# Minibinder variants against a Pseudonocardiaceae helix-turn-helix transcriptional regulator

The target is a helix-turn-helix transcriptional regulator from Pseudonocardiaceae.

Target sequence: MRQDPPVRSYAVTHPAGTIVPPQPPGWHQVLLTTTGAMTLELPDGSWFVPPGAAVEVPAGVPHRVRAVATVRLRTLYLRGARPGPARVVRVVPLLRELLLAAVARAPLYPDDDRAAAALLDLTERELAAATTMTPLLLTLPTDPAARRVAERILAAPGDPAGVDALCRGCGAGRRTVERRFREGTGLGVAAWRRRARLVAALAELADGRPLAGVAHAAGYATPSAFGAMVKAELGSSPGALVRAP

Starting minibinder sequence: MRLRIRVELSRNGGKPVPLPEEFRDVKVKIKRSELVLAHEGKNPLGRVLIAALKYARENPLNVKIEVEEID

Folding the sequences together gives this model.
């Protein structure tokens, strides 16, 4: 049998709406967004990951990464189990540079390379010490038909299509989809789409795009209307939500 | 939409290796609504991503993939 390296990496820049392909099982993953923003779709919901944060995903946890703005994603793959649940972590400057160095130099063979061993050891120690962030949740519906509607929304949150149009071809009628959305997420389709639009807009702001353009793309007539809605829905101004701590 | 896909392969230490011709300067056309299906290999972007990942796994290489929208 061929021996896989114990550390691999994946460096991809994805346009908005792209789903990052799943990786083989058996790898603990550390995902860093250097620019842009993404959602991490887990079996029980979706986490918004702002620029400059990282996500740890234990081996065996099913997940999908969706680019909600053009994202430069840098992923480190560590073979074998690591303790702890999936989490979003605050990335201080040292941890950021360690992750980028590990990604750039992978595949790493720490048993045969003292520099690789030192780099990996420091990286894992800094990850273990990192502050866990509370993610901003956009809960995915569990029902297959409702989930297909949610995925259509996430692929193009600003699309003006009505809810009836979104539900066509997804395996159930609108009333059923609405019920299953509420059961799985606590929100009807329209309210859920509104939050998805806000999350996507926040990602564009984090990517450095002007507020007026972001507000318009999210379907708001003015930047002040967008800001008011963000504060009403999420409890903070757009600027406060996208700044890394 | 049109996408340009650039693939880079590297060995241990980040040393670049020659790129197989099928991955050189790939351009694809895809509907934005189809981006959600890329991981299933059912569109030109997904087919390139899956092929590049498979190649890198079979030849113990790291892979870097840049995907960029072009007009």
């Amino acid at each position: 049998m061929r021996q896989d390296p114990p550390v691999r990496s994946y460096a991809v820049t994805h346009p908005a709406g792209t789903i990052v392909p799943p990786q083989p099982p058996g790898w603990h993953q550390v995902l860093l967004t250097t620019t842009g923003a993404m959602t991490l779709e887990l079996p029980d919901g979706s986490w918004f990951v702002p620029p400059g944060a990282a996500v740890e995903v234990p081996a065996g946890v099913p997940h999908r990464v969706r680019a909600v703005a053009t994202v430069r994603l840098r992923t480190l793959y560590l073979r074998g189990a690591r303790p702890g649940p999936a989490r979003v972590v605050r990335v201080v400057p040292l941890l950021r540079e360690l992750l980028l160095a590990a990604v750039a130099r992978a595949p790493l063979y720490p048993d045969d390379d003292r520099a690789a061993a030192a780099l990996l050891d420091l990286t894992e120690r800094e990850l273990a010490a990192a502050t866990t962030m509370t993610p901003l949740l956009l809960t995915l519906p569990t029902d297959p038909a409702a989930r297909r509607v949610a995925e259509r929304i996430l692929a193009a949150p600003g699309d003006p299509a009505g809810v009836d149009a979104l539900c066509r071809g997804c395996g159930a009628g609108r009333r059923t989809v609405e019920r299953r959305f509420r059961e799985g997420t606590g929100l009807g389709v329209a309210a859920w789409r509104r939050r998805a639009r806000l999350v996507a807009a926040l990602a564009e702001l984090a990517d450095g795009r002007p507020l007026a353009g972001v507000a318009h793309a999210a379907g708001y007539a003015t930047p002040s209307a967008f800001g008011a809605m963000v504060k009403a829905e999420l409890g903070s101004s757009p600027g406060a939500l996208v700044r890394a701590p | 939409m049109r996408l340009r896909i650039r693939v880079e392969l590297s060995r241990n230490g980040g040393k670049p290796v020659p790129l197989p011709e099928e991955f050189r300067d790939v351009k694809v056309k895809i509907k934005r609504s189809e981006l959600v299906l890329a991981h299933e290999g059912k569109n030109p972007l997904g087919r390139v991503l899956i092929a590049a990942l498979k190649y890198a796994r079979e030849n113990p290489l790291n892979v870097k993939i840049e995907v960029e929208e072009i007009d």

All structures and binding effects described here come from computation, not experiment.

(1) Looking at V63A, the predicted binding verdict is strongly unfavorable. In the starting design, V63 on the binder's fourth strand rests against target Y10. Alanine offers that aromatic ring less nonpolar surface, but the mutant cannot be placed reliably on the target, so the cause of the loss is uncertain. The starting design is kept.

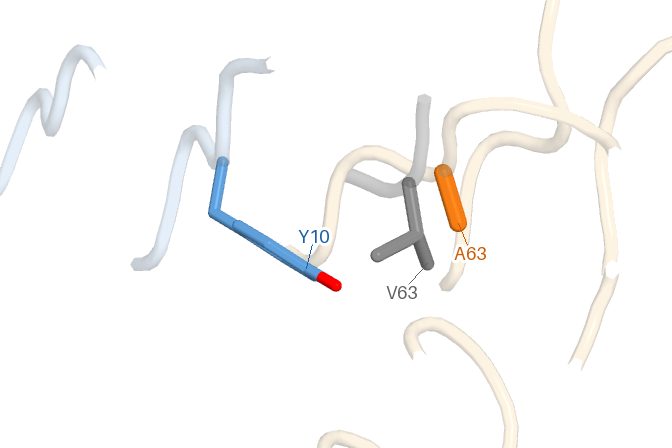
Binder mutation V63A beside target Y10, with the old side chain in gray, the new one in orange and the target in blue. The close-ups each come from a single predicted structure, whose polar contacts are dashed; only those that persist from model to model count as bonds in the text.

(2) Predicted binding to the target after G13W is greatly reduced. Binder G13 lies in a loop and forms a backbone-to-backbone hydrogen bond with target R105. No dependable binding mode emerges with tryptophan. Glycine allows backbone angles that other residues resist, so the loop may need either that freedom or the absence of bulk. G13 stays.

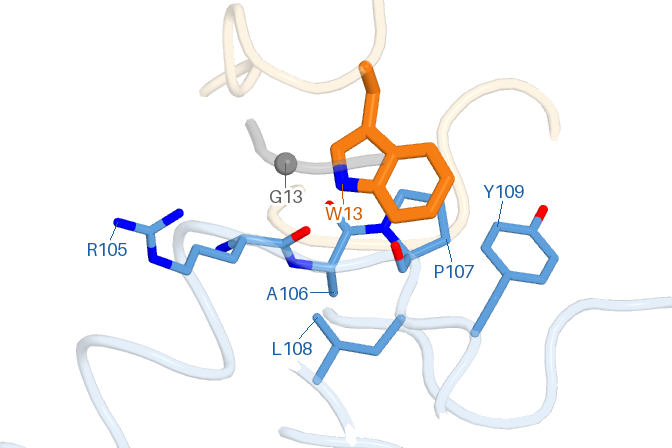
G13W overlaid on the starting design's pose, near target residues R105 to Y109.

(3) N62H is expected to weaken the complex severely. N62, on the binder's fourth strand, touches target R8, S9, A106 and P107, and hydrogen-bonds to the S9 side chain and the backbones of S9 and A106. The mutant's position on the target is unresolved. Histidine can also form hydrogen bonds, but its ring probably cannot reproduce the geometry of the smaller amide. The mutation is dropped.

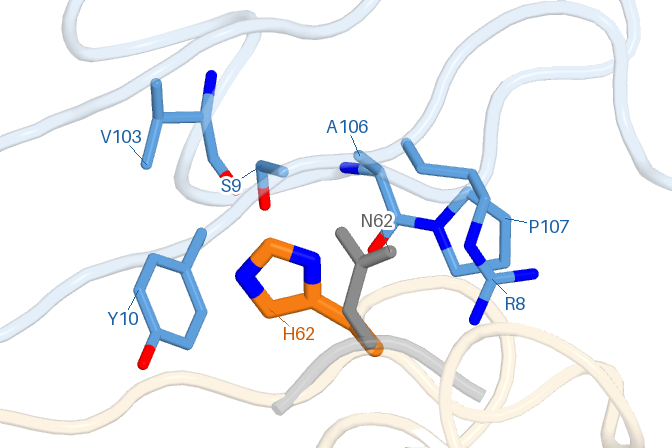
N62H superimposed on the starting pose, with target residues including R8, S9, A106 and P107.

(4) The pair R11K and N62R is likely a major setback for modelled binding. R11, on the binder's first strand, only grazes target A106 and P107, and lysine preserves its charge. N62R, by contrast, replaces a compact, well-connected amide with a long, charged side chain. It is the more plausible culprit, but neither mutation is tested alone and the model gives no trustworthy new contacts. Neither is retained.

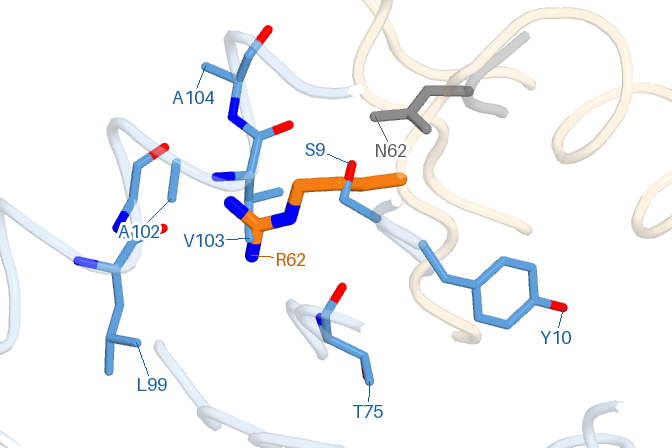
N62R laid onto the starting pose, among target residues including S9, Y10 and V103.

(5) For L53I, the computed verdict on binding is unfavorable. L53, on the binder's second helix, sits against target Y10 and P21. Isoleucine is equally large and similarly hydrophobic, yet the mutant has no well-defined placement. Branching next to the backbone may change its reach toward those rings, or may suit the helix less well. Leucine remains.

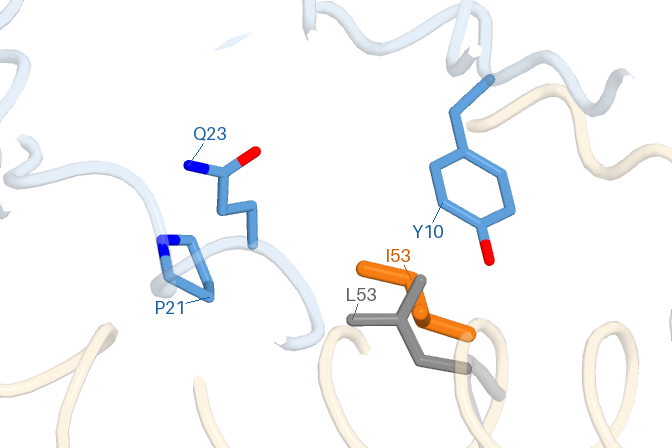
L53I with target Y10, P21 and Q23.

(6) After V67F, predicted binding falls sharply. V67, on the binder's fourth strand, pairs its backbone with target T13 and leans on target P15. The phenylalanine mutant yields no reliable complex. A large, rigid ring may be hard to accommodate without disturbing the strand pairing, and the starting design remains the best design so far.

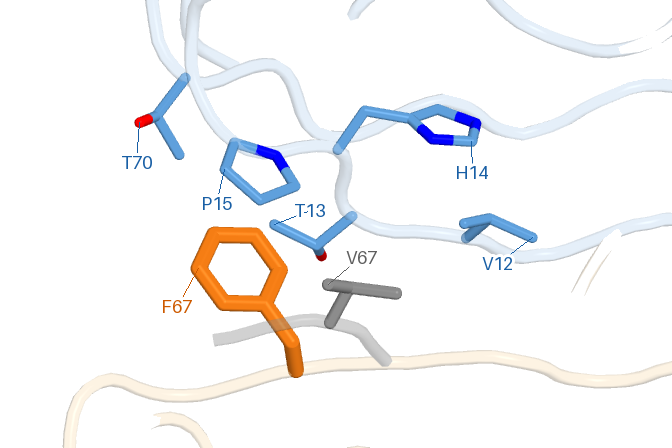
V67F with target V12, T13, H14, P15 and T70.

(7) H39V is expected to leave the complex much weaker. H39, on the binder's first helix, lies against target I19. Valine might seem a natural partner for isoleucine, but the mutant's contacts cannot be assigned with confidence. The reach and flat face of histidine may matter more here than added hydrophobicity, and valine is also a poor helix former. H39 is kept.

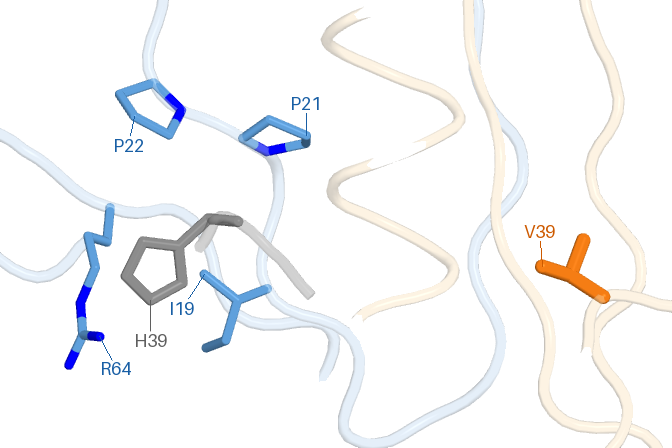
H39V overlaid on the starting pose, beside target I19, P21, P22 and R64.

(8) N59Y is likely a large step backward in predicted binding. Binder N59 is a loop residue with no persistent target contact, and the tyrosine mutant has no settled position on the target. The contacts do not explain this result, although an effect on the loop leading into the fourth strand is possible. The mutation is not carried forward.

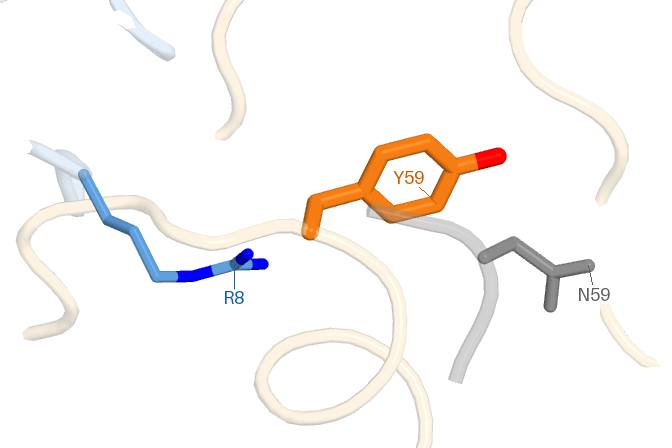
N59Y superimposed on the starting pose, with target R8.

(9) Looking at N12W and I65W together, the predicted verdict is strongly unfavorable. Binder loop residue N12 touches target Y109. Binder I65, on the fourth strand, contacts target Y10 and V12 while its backbone hydrogen-bonds to those of A11 and T13. No convincing arrangement is found with the two tryptophans. Either could crowd its site, but their effects cannot be separated, and both are discarded.

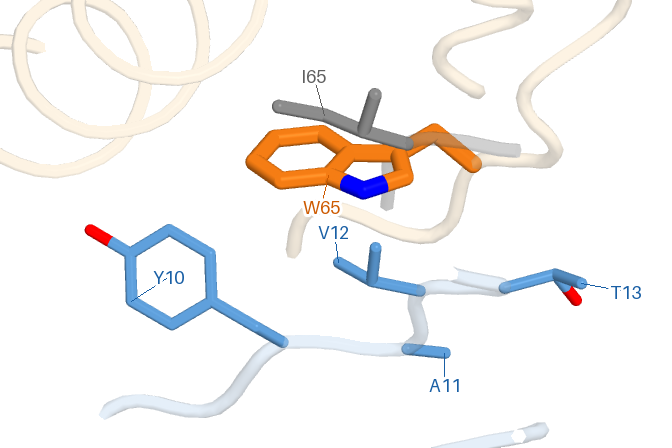
I65W alongside target Y10, A11, V12 and T13.

(10) Computed binding after N62R with I65L is greatly reduced. Both mutations fall on the binder's fourth strand, where N62 hydrogen-bonds to target S9 and A106, and I65 lies against target Y10 and V12. The mutant's binding mode is again uncertain. Every mutant that replaces N62 fares poorly, which suggests that the amide matters, though leucine's weaker preference for strands could contribute. The starting design stands.

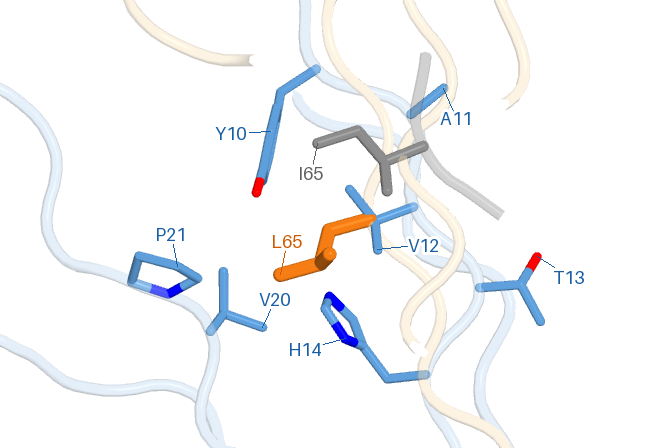
I65L laid onto the starting pose, near target Y10 to H14, V20 and P21.

(11) V36A combined with V63A is expected to strengthen the complex substantially. On the binder's first helix, A36 keeps valine's contact with target I19 and adds a backbone-to-backbone hydrogen bond with target G17. On the fourth strand, A63 still touches target Y10 and now pairs with the backbone of target A11. Binder R57 also gains a hydrogen bond to target Q23. The smaller side chains may together let the backbones approach more closely. Since V63A alone is strongly unfavorable, V36A makes the difference in that background, but whether it would suffice alone is unknown. The double mutant becomes the best design so far.

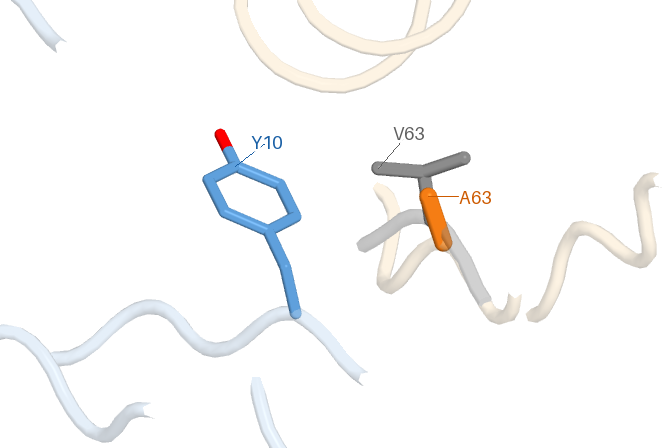
V63A in the double mutant, next to target Y10.

(12) N12S is likely an improvement in modelled binding. In the best design so far, binder N12 hydrogen-bonds to the backbone of target P107 and rests on target Y109. Serine preserves both interactions and also nestles against P107. Its shorter polar side chain may allow the two loops to sit closer without giving up the hydrogen bond. N12S is carried forward.

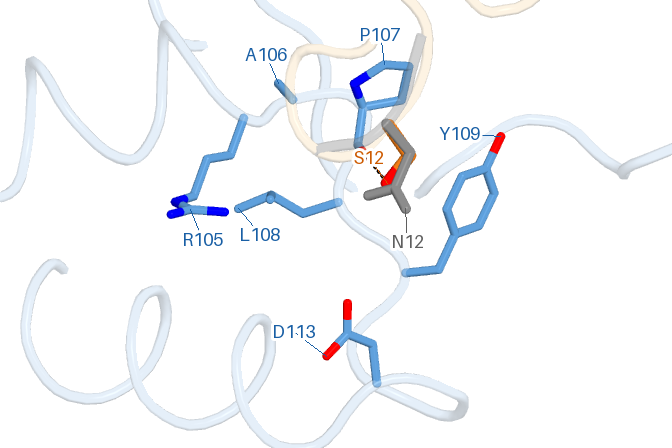
N12S with target R105 to Y109 and D113.

(13) For K64F, the predicted binding verdict is neutral. K64, on the binder's fourth strand, touches target A11 and places its positive charge near target R74. Phenylalanine keeps the A11 contact and removes the like-charge pairing, but gains no new partner. The repulsion may be minor, or its relief may be offset by exposing a nonpolar ring. Lysine is retained.

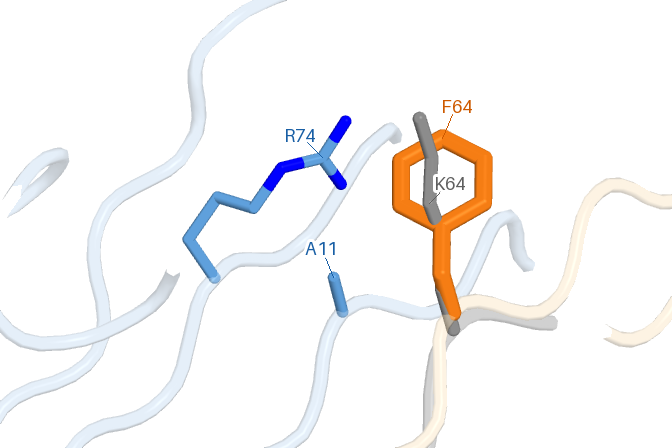
K64F with target A11 and R74.

(14) Predicted binding after V67I is improved. At this fourth-strand position, isoleucine contacts target P15 just as valine does, and the differences appear elsewhere. Binder H39 and L53 gain contact with target P21, and L53 adds a backbone hydrogen bond to target Y10, while binder S12 loses its packing against target P107. One extra carbon may subtly reseat the binder, whereas phenylalanine, tried in the starting design, is perhaps too bulky. V67I joins the best design so far.

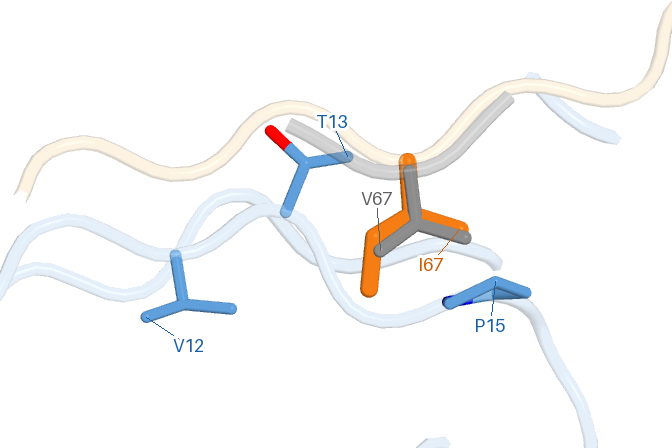
V67I with target V12, T13 and P15.

(15) L53V is expected to weaken the complex. On the binder's second helix, valine still touches target Y10 but loses the backbone hydrogen bond to it and the contact with target P21. Nearby binder L49 also parts from P21. Taken with L53I, this suggests that side chains branched next to the backbone fit this helical site less well than leucine. The mutation is not adopted.

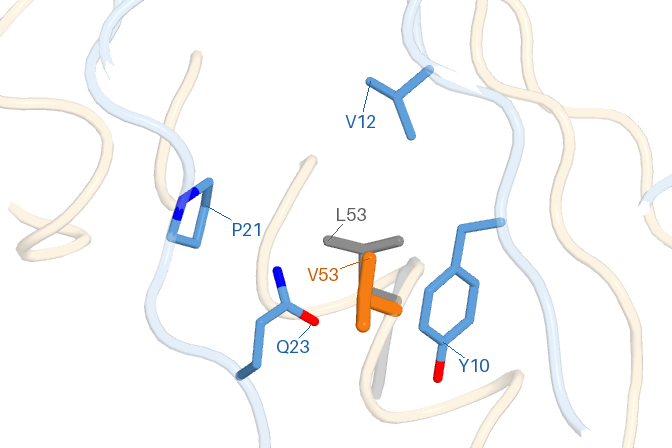
L53V with target Y10, V12, P21 and Q23.

The best design overall is mutant 14, which carries N12S, V36A, V63A and V67I. Its interface is modelled with confidence, and it is predicted to bind far better than the starting design.

Final sequence: MRLRIRVELSRSGGKPVPLPEEFRDVKVKIKRSELALAHEGKNPLGRVLIAALKYARENPLNAKIEIEEID

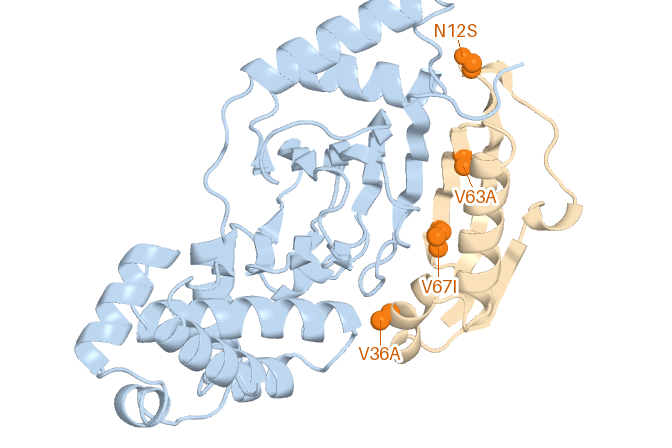
The final complex, with the target in pale blue, the binder in pale orange and the side chains that differ from the start as orange spheres.

The predictions favor a binder whose fourth strand pairs with the target backbone at A11 and T13, through binder A63 and I65. At one end of this strand they favor asparagine at binder position 62, which in the final design hydrogen-bonds to target S9 and the backbone of target V103. At the other, they favor a medium-sized aliphatic residue at binder position 67, preferably isoleucine, against target P15. Binder position 64 accepts lysine or phenylalanine about equally.

On the binder's helices, the preferred residues are alanine at 36 beside target G17, histidine at 39 against target I19 and P21, and leucine at 53 against target Y10 and P21. Alanine at binder position 63 is supported only in combination with A36. In the binder loop, a small polar S12 and a flexible G13 suit the target backbone at P107 and R105.

The predictions argue against replacing binder N62, placing β-branched residues at binder positions 39 or 53, and introducing large aromatic rings at 13, 59 or 67, or at 12 and 65 together. Overall, they favor close backbone hydrogen bonding supported by compact, well-fitted side chains.